Designing a minibinder for a HicB antitoxin

The target is a type II toxin-antitoxin system HicB family antitoxin from Desulfovibrionales, possibly just one domain: MNTTDNSMTYKGYTTVIKFSAEDDCLIGHLIGFNDIVGFHGDSVEEIRKAFEEAVDFYIESCAKAGRKPNKPYSGRVTLRLPPELHAKLAVQAKASGSSLNNWMVKALDTVTQQQHL

The starting binder has 75 residues: PEESYEFFVEVAKERGAKPIYEGEFKNHRMTAFLLKSGRALAIIFDKKTELLEFLFFGSEEDFENRLDRIEAELN

Here is the predicted structure of the unmutated complex.
Amino acid sequence: MNTTDNSMTYKGYTTVIKFSAEDDCLIGHLIGFNDIVGFHGDSVEEIRKAFEEAVDFYIESCAKAGRKPNKPYSGRVTLRLPPELHAKLAVQAKASGSSLNNWMVKALDTVTQQQHL
Amino acid sequence: PEESYEFFVEVAKERGAKPIYEGEFKNHRMTAFLLKSGRALAIIFDKKTELLEFLFFGSEEDFENRLDRIEAELN
Repeated sequence: MNTTDNSMTYKGYTTVIKFSAEDDCLIGHLIGFNDIVGFHGDSVEEIRKAFEEAVDFYIESCAKAGRKPNKPYSGRVTLRLPPELHAKLAVQAKASGSSLNNWMVKALDTVTQQQHL
Repeated sequence: PEESYEFFVEVAKERGAKPIYEGEFKNHRMTAFLLKSGRALAIIFDKKTELLEFLFFGSEEDFENRLDRIEAELN
């Protein structure tokens, strides 16, 4: 299970909150979006208010457009990998007869299923 | 897509947000607002991925303090 105590939910939207040492504040992003909805705050109260304002803005905007509040995940993601890891993955994928993408998808699917055991 | 960017920019204006920044970059567009709540909102469009980013800052000053880093990332 990949659930943590650092999440918040508001009107069906979820965020995971983390500390940013670089900015000396709390940060969060909405989960389940293709687009990025980010916010930050110096305290739990401030980041909660920012999170709720972000959700309210998004819902209202979608309603005005007659659009669904969420977009489906496209399934596309861009990764930045350490060069050494990238090389290992490419070799493993070729050895298995798979594209790098297919190999990685299978590995990630396996890992996420194990977390539910 | 870019039409969604333009739509969300218009929605912010309709909510009474005050435009405080607009920029065009090689691969991005950005419009930022001072919201009625006192927070700032930057709406960023990535021309290559066609995805949007909505960044909520604690204030206009918070946005302005981070703007140089944002512009460097978008160029």

The binder's fourth strand pairs with the target strand around I36 and G38. Its first helix lies against the target helix bearing F57, E60 and K64, while its second reaches the target's acidic E22 and D23. All structures and binding effects here are computed, not measured.

1. Q: Binder F56, in the pairing strand, rests against target F39, A54 and F57. Would ordering F to L at position 56 give me a better binder? A: No, a far worse one is predicted. No reliable bound arrangement emerges, possibly because leucine cannot fill the ring's hydrophobic space. F56 stays.

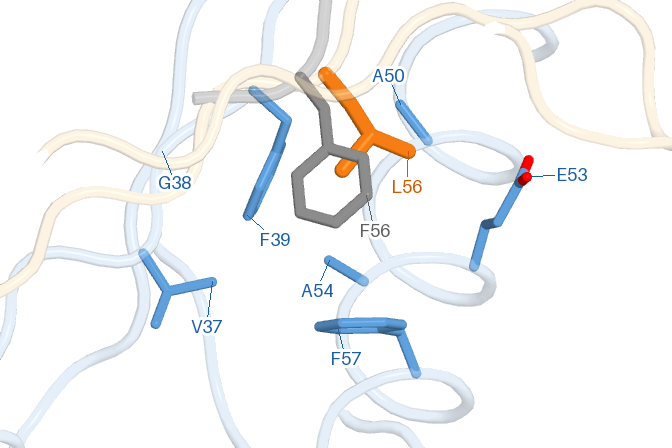
F to L at position 56, with the old side chain gray, the new one orange, and target residues including F39, A54 and F57 blue. The close-ups each come from a single predicted structure, whose polar contacts are dashed; the text counts only contacts that most of the models share.

2. Q: Binder E53, in the same strand, touches target I36. Does E to F at position 53 make the binder stickier? A: No, it is modelled as about equally sticky. Phenylalanine also touches I36, while binder E14 loses its salt bridge to target K64. Extra hydrophobic surface seems to add little here, and E53 stays.

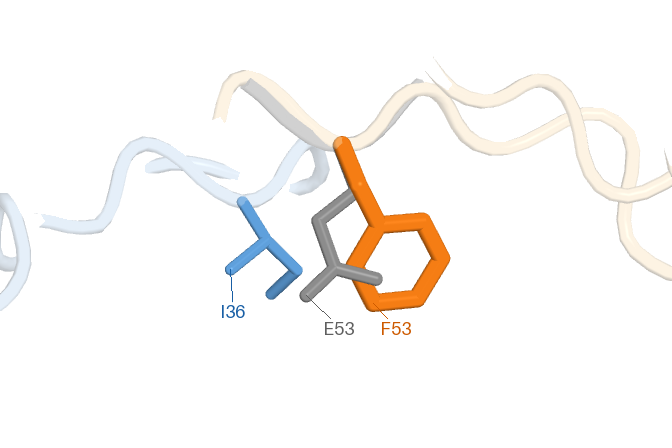
E to F at position 53, beside target I36.

3. Q: Binder G58, in a loop, only grazes target H40. Weaker or stronger: the binder with G to K at position 58? A: Stronger, by prediction. Lysine reaches target G41 and D42, forming a salt bridge with the latter. Reach and complementary charge probably explain the gain, and this becomes the best design so far.

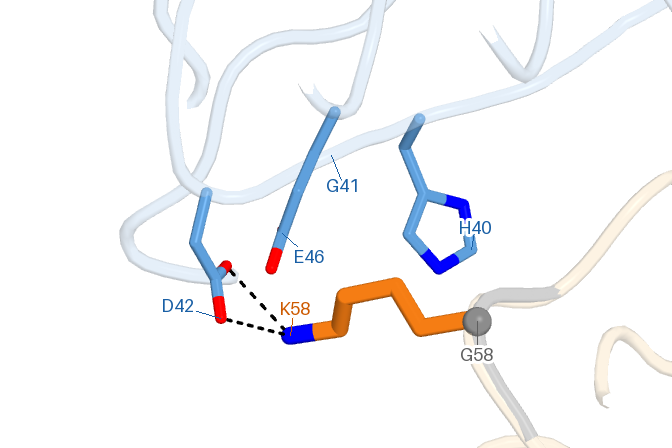
G to K at position 58, near target H40, G41, D42 and E46.

4. Q: Binder A12, in the first helix, brushes target F57. What happens to binding with A to L at position 12? A: It is predicted to fall sharply. The binder cannot be placed with confidence, suggesting that leucine crowds a tight space. A12 stays.

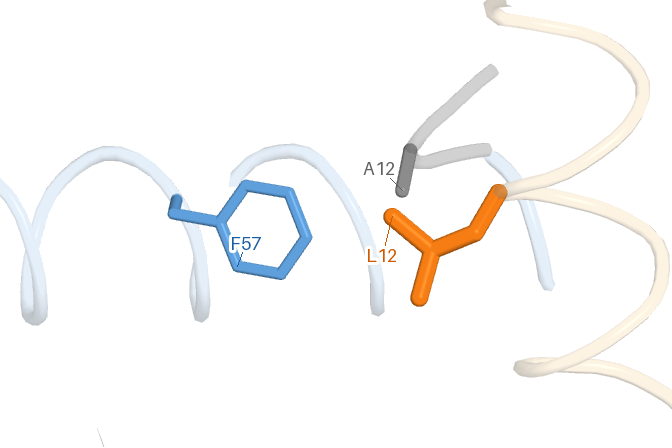
A to L at position 12, beside target F57.

5. Q: Binder E53 lies against target I36. Would ordering E to P at position 53 improve on the best design so far? A: No, a worse binder is expected. Proline still touches I36, but neighboring binder L52 loses its backbone hydrogen bond to that residue. Proline's constrained backbone probably distorts the strand pairing, and it is dropped.

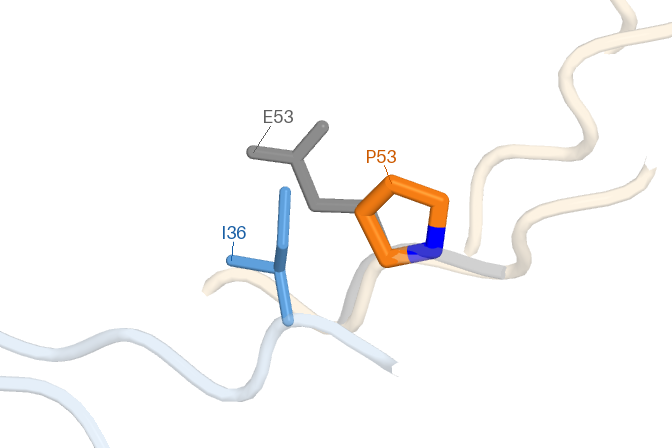
E to P at position 53, beside target I36.

6. Q: Binder F54 pairs with the backbone of target I36 and G38 and touches target V37 and F57. Does F to L at position 54 make the binder stickier? A: Yes, much stickier in the prediction. Leucine keeps those contacts, binder F8 gains target Y58, and binder E10 forms a salt bridge with target K64. The smaller hydrophobic side chain may let the first helix settle better. L54 is carried forward with K58.

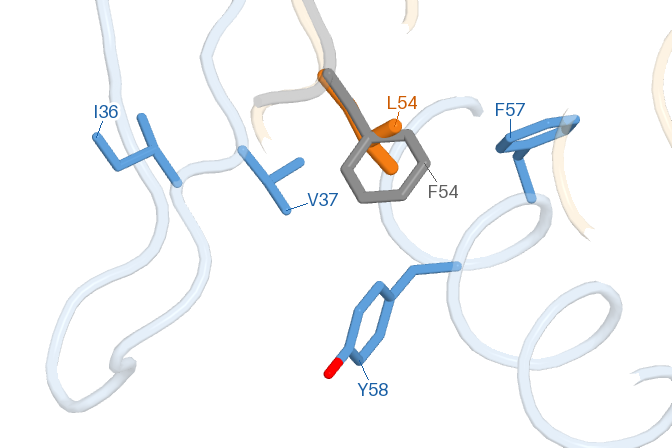
F to L at position 54, among target I36, V37, F57 and Y58.

7. Q: Binder E10 forms a salt bridge with target K64, binder R15 meets target F57 and E60, and binder L52's backbone bonds to target D35 and I36. Weaker or stronger: the candidate with E to K at position 10, R to K at position 15 and L to M at position 52? A: Weaker, as computed. K15 and M52 keep their partners, but K10 has no lasting target contact. Repulsion from target K64 is plausible, though no mutation is tested alone. None is kept.

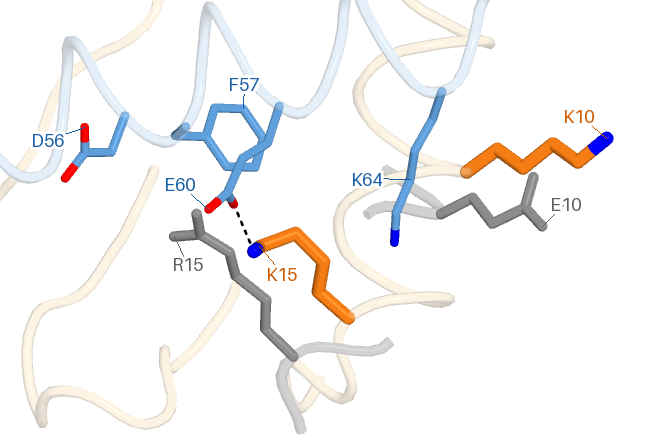
R to K at position 15 and E to K at position 10, near target D56, F57, E60 and K64.

8. Q: Binder R69, in the second helix, forms salt bridges with target E22 and D23. What happens to binding with R to N at position 69? A: It is expected to stay put. Asparagine loses these bridges, so they may contribute little, perhaps because water competes for the charges. R69 stays.

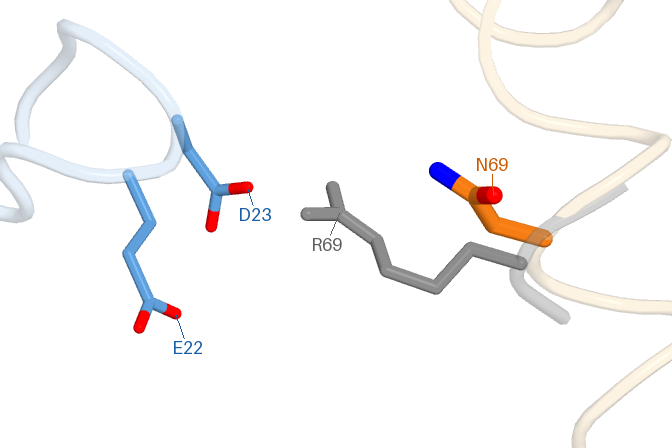
R to N at position 69, near target E22 and D23.

9. Q: Binder R39, in the third strand, lies along target K49 and A50 and forms a salt bridge with target E53. Would ordering R to S at position 39 give me a better binder? A: No, the prediction is far worse. Serine manages only a hydrogen bond to target E53. Arginine's length and charge both seem useful against this helix, and R39 stays.

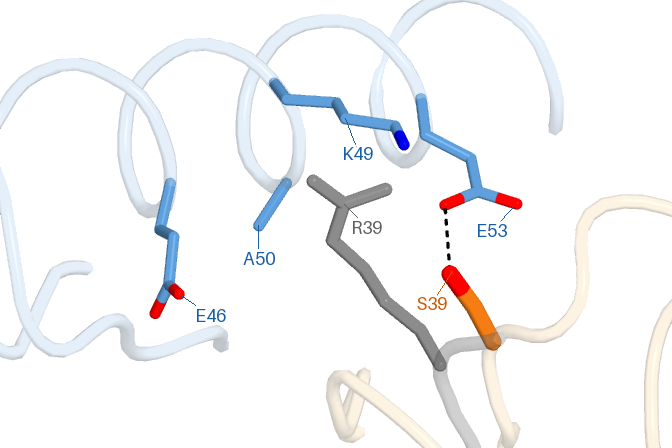
R to S at position 39, near target E46, K49, A50 and E53.

10. Q: Binder F56 contacts target F39, A54 and F57, and its backbone pairs with target G38 and H40. Does F to N at position 56 make the binder stickier? A: No, it is modelled as far less sticky. Asparagine preserves the pairing and the F39 contact but loses target A54 and F57. As with leucine, a smaller side chain apparently cannot replace the ring. F56 stays.

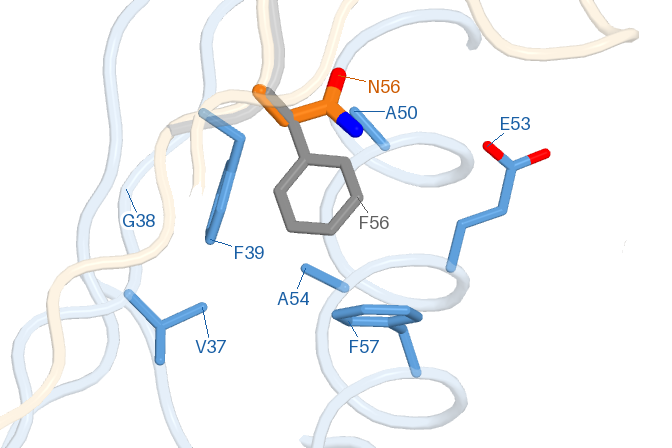
F to N at position 56, with target residues including F39, A54 and F57.

11. Q: Binder A12, third-strand I43 and L54 all touch target F57, and L54 also meets target V37. Weaker or stronger: the candidate with A to I at position 12, I to T at position 43 and L to Q at position 54? A: Much weaker, by prediction. I12 still touches target F57, but T43 loses contact and Q54 keeps only its backbone bonds. Added polarity in a hydrophobic cluster, crowding at position 12, or both could be responsible. None is kept.

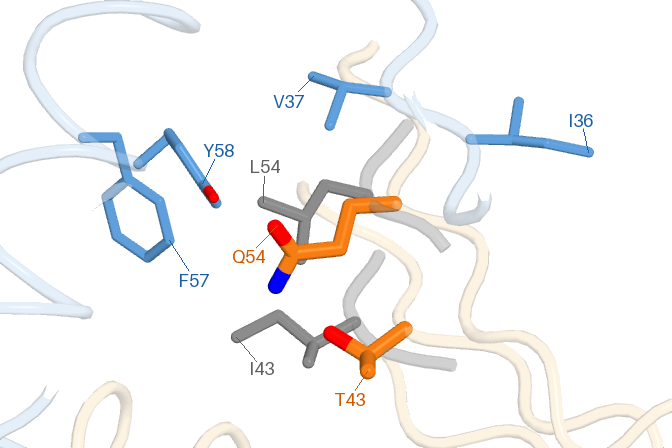
L to Q at position 54 and I to T at position 43, among target I36, V37, F57 and Y58.

12. Q: The binder's own F57 leans on target H40. What happens to binding with F to Y at position 57? A: Predicted binding stays about level. Tyrosine keeps that contact, and binder R66 shifts to a hydrogen bond with H40. The added hydroxyl seems to offer little and is not adopted.

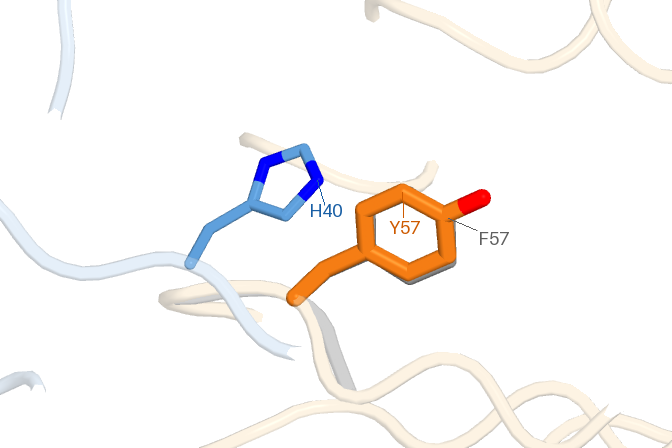
F to Y at position 57, beside target H40.

13. Q: Binder L52 bonds through its backbone to target D35 and I36. Would ordering L to V at position 52 give me a better binder? A: No, a worse one is predicted. Those bonds survive, so the local contacts do not explain it. Binder I43 loses target F57 and some first-helix contacts shift, hinting at an indirect effect. L52 stays.

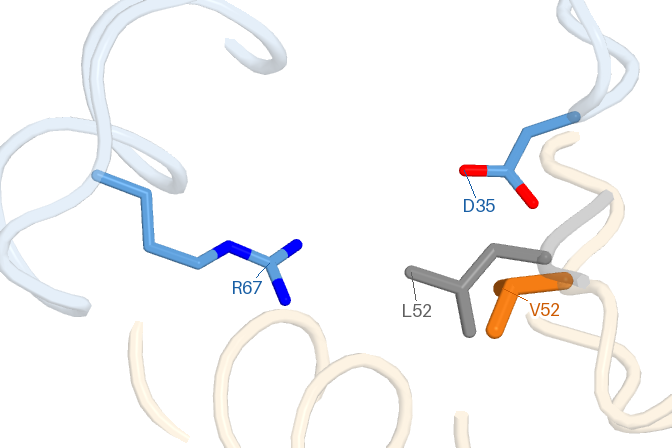
L to V at position 52, near target D35 and R67.

14. Q: Binder F7, in the first helix, sits against target K64 and A65. Does F to M at position 7 make the binder stickier? A: No, it is computed to be about equally sticky. Methionine touches the same residues, although binder E10 loses target K64. The ring appears dispensable, but the mutation is not adopted.

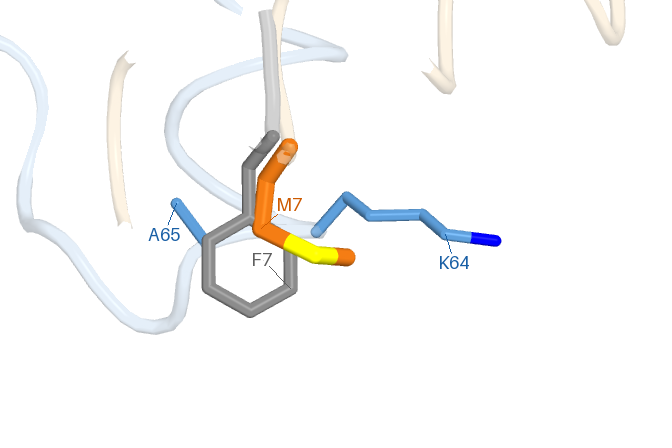
F to M at position 7, beside target K64 and A65.

15. Q: Binder F7 touches target K64 and A65, binder F57 touches target H40, and binder N65, in the second helix, has no stable target partner. Weaker or stronger: the candidate with F to A at position 7, F to L at position 57 and N to R at position 65? A: Stronger, as modelled. A7 and L57 keep their partners, and R65 still has none. Binder R39 gains a salt bridge to target E46, while binder L55 and K58 reach target G38 and C25, respectively. Smaller side chains may allow a closer fit, but no single mutation can take the credit. All three are carried forward.

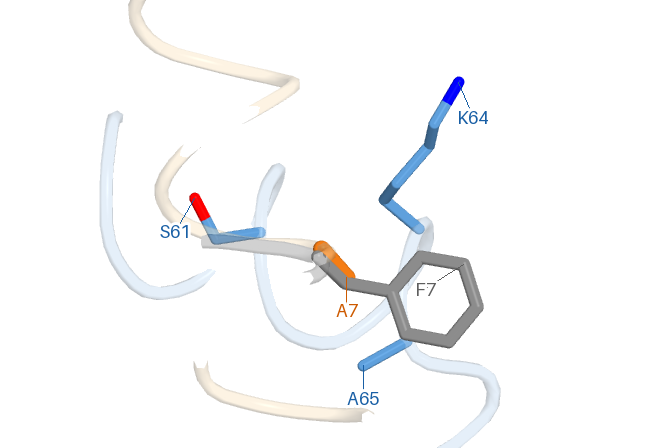
F to A at position 7, near target S61, K64 and A65.

16. Q: Binder R15, in the first helix, touches target F57 and forms a salt bridge with target E60. What happens to binding with R to I at position 15? A: It is expected to hold steady. Isoleucine keeps the F57 contact without the bridge, suggesting that hydrophobic contact suffices here. R15 stays.

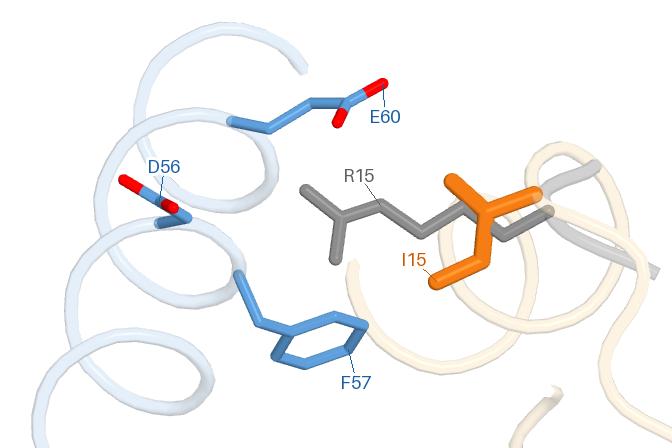
R to I at position 15, near target D56, F57 and E60.

The best design overall is candidate 15, which carries A7, L54, L57, K58 and R65 and is predicted to bind far better than the start: PEESYEAFVEVAKERGAKPIYEGEFKNHRMTAFLLKSGRALAIIFDKKTELLELLFLKSEEDFERRLDRIEAELN

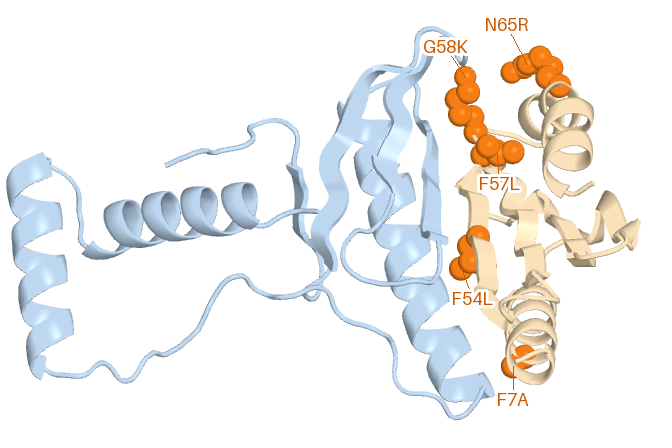
The final complex, with the target pale blue, the binder pale orange, and side chains that differ from the start as orange spheres.

The predictions favor a binder whose positions 52 to 56 pair with the target strand from I36 to H40, beside a closely fitted hydrophobic cluster around target F57. On the binder, that means phenylalanine at 56, leucine at 54 and 52, a small residue at 12 and probably a hydrophobic one at 43. They also favor long, positive side chains at binder 39, facing target E46 and E53, and at binder 58, facing target D42.

Binder positions 7, 15, 57 and 69 appear more tolerant, so not every salt bridge or aromatic contact is needed. The predictions argue against shrinking binder 39 or 56, adding bulk at 12, and placing proline at 53 or valine at 52. Less certainly, since these mutations come in groups, they disfavor polar residues at 43 and 54 and a positive charge at 10.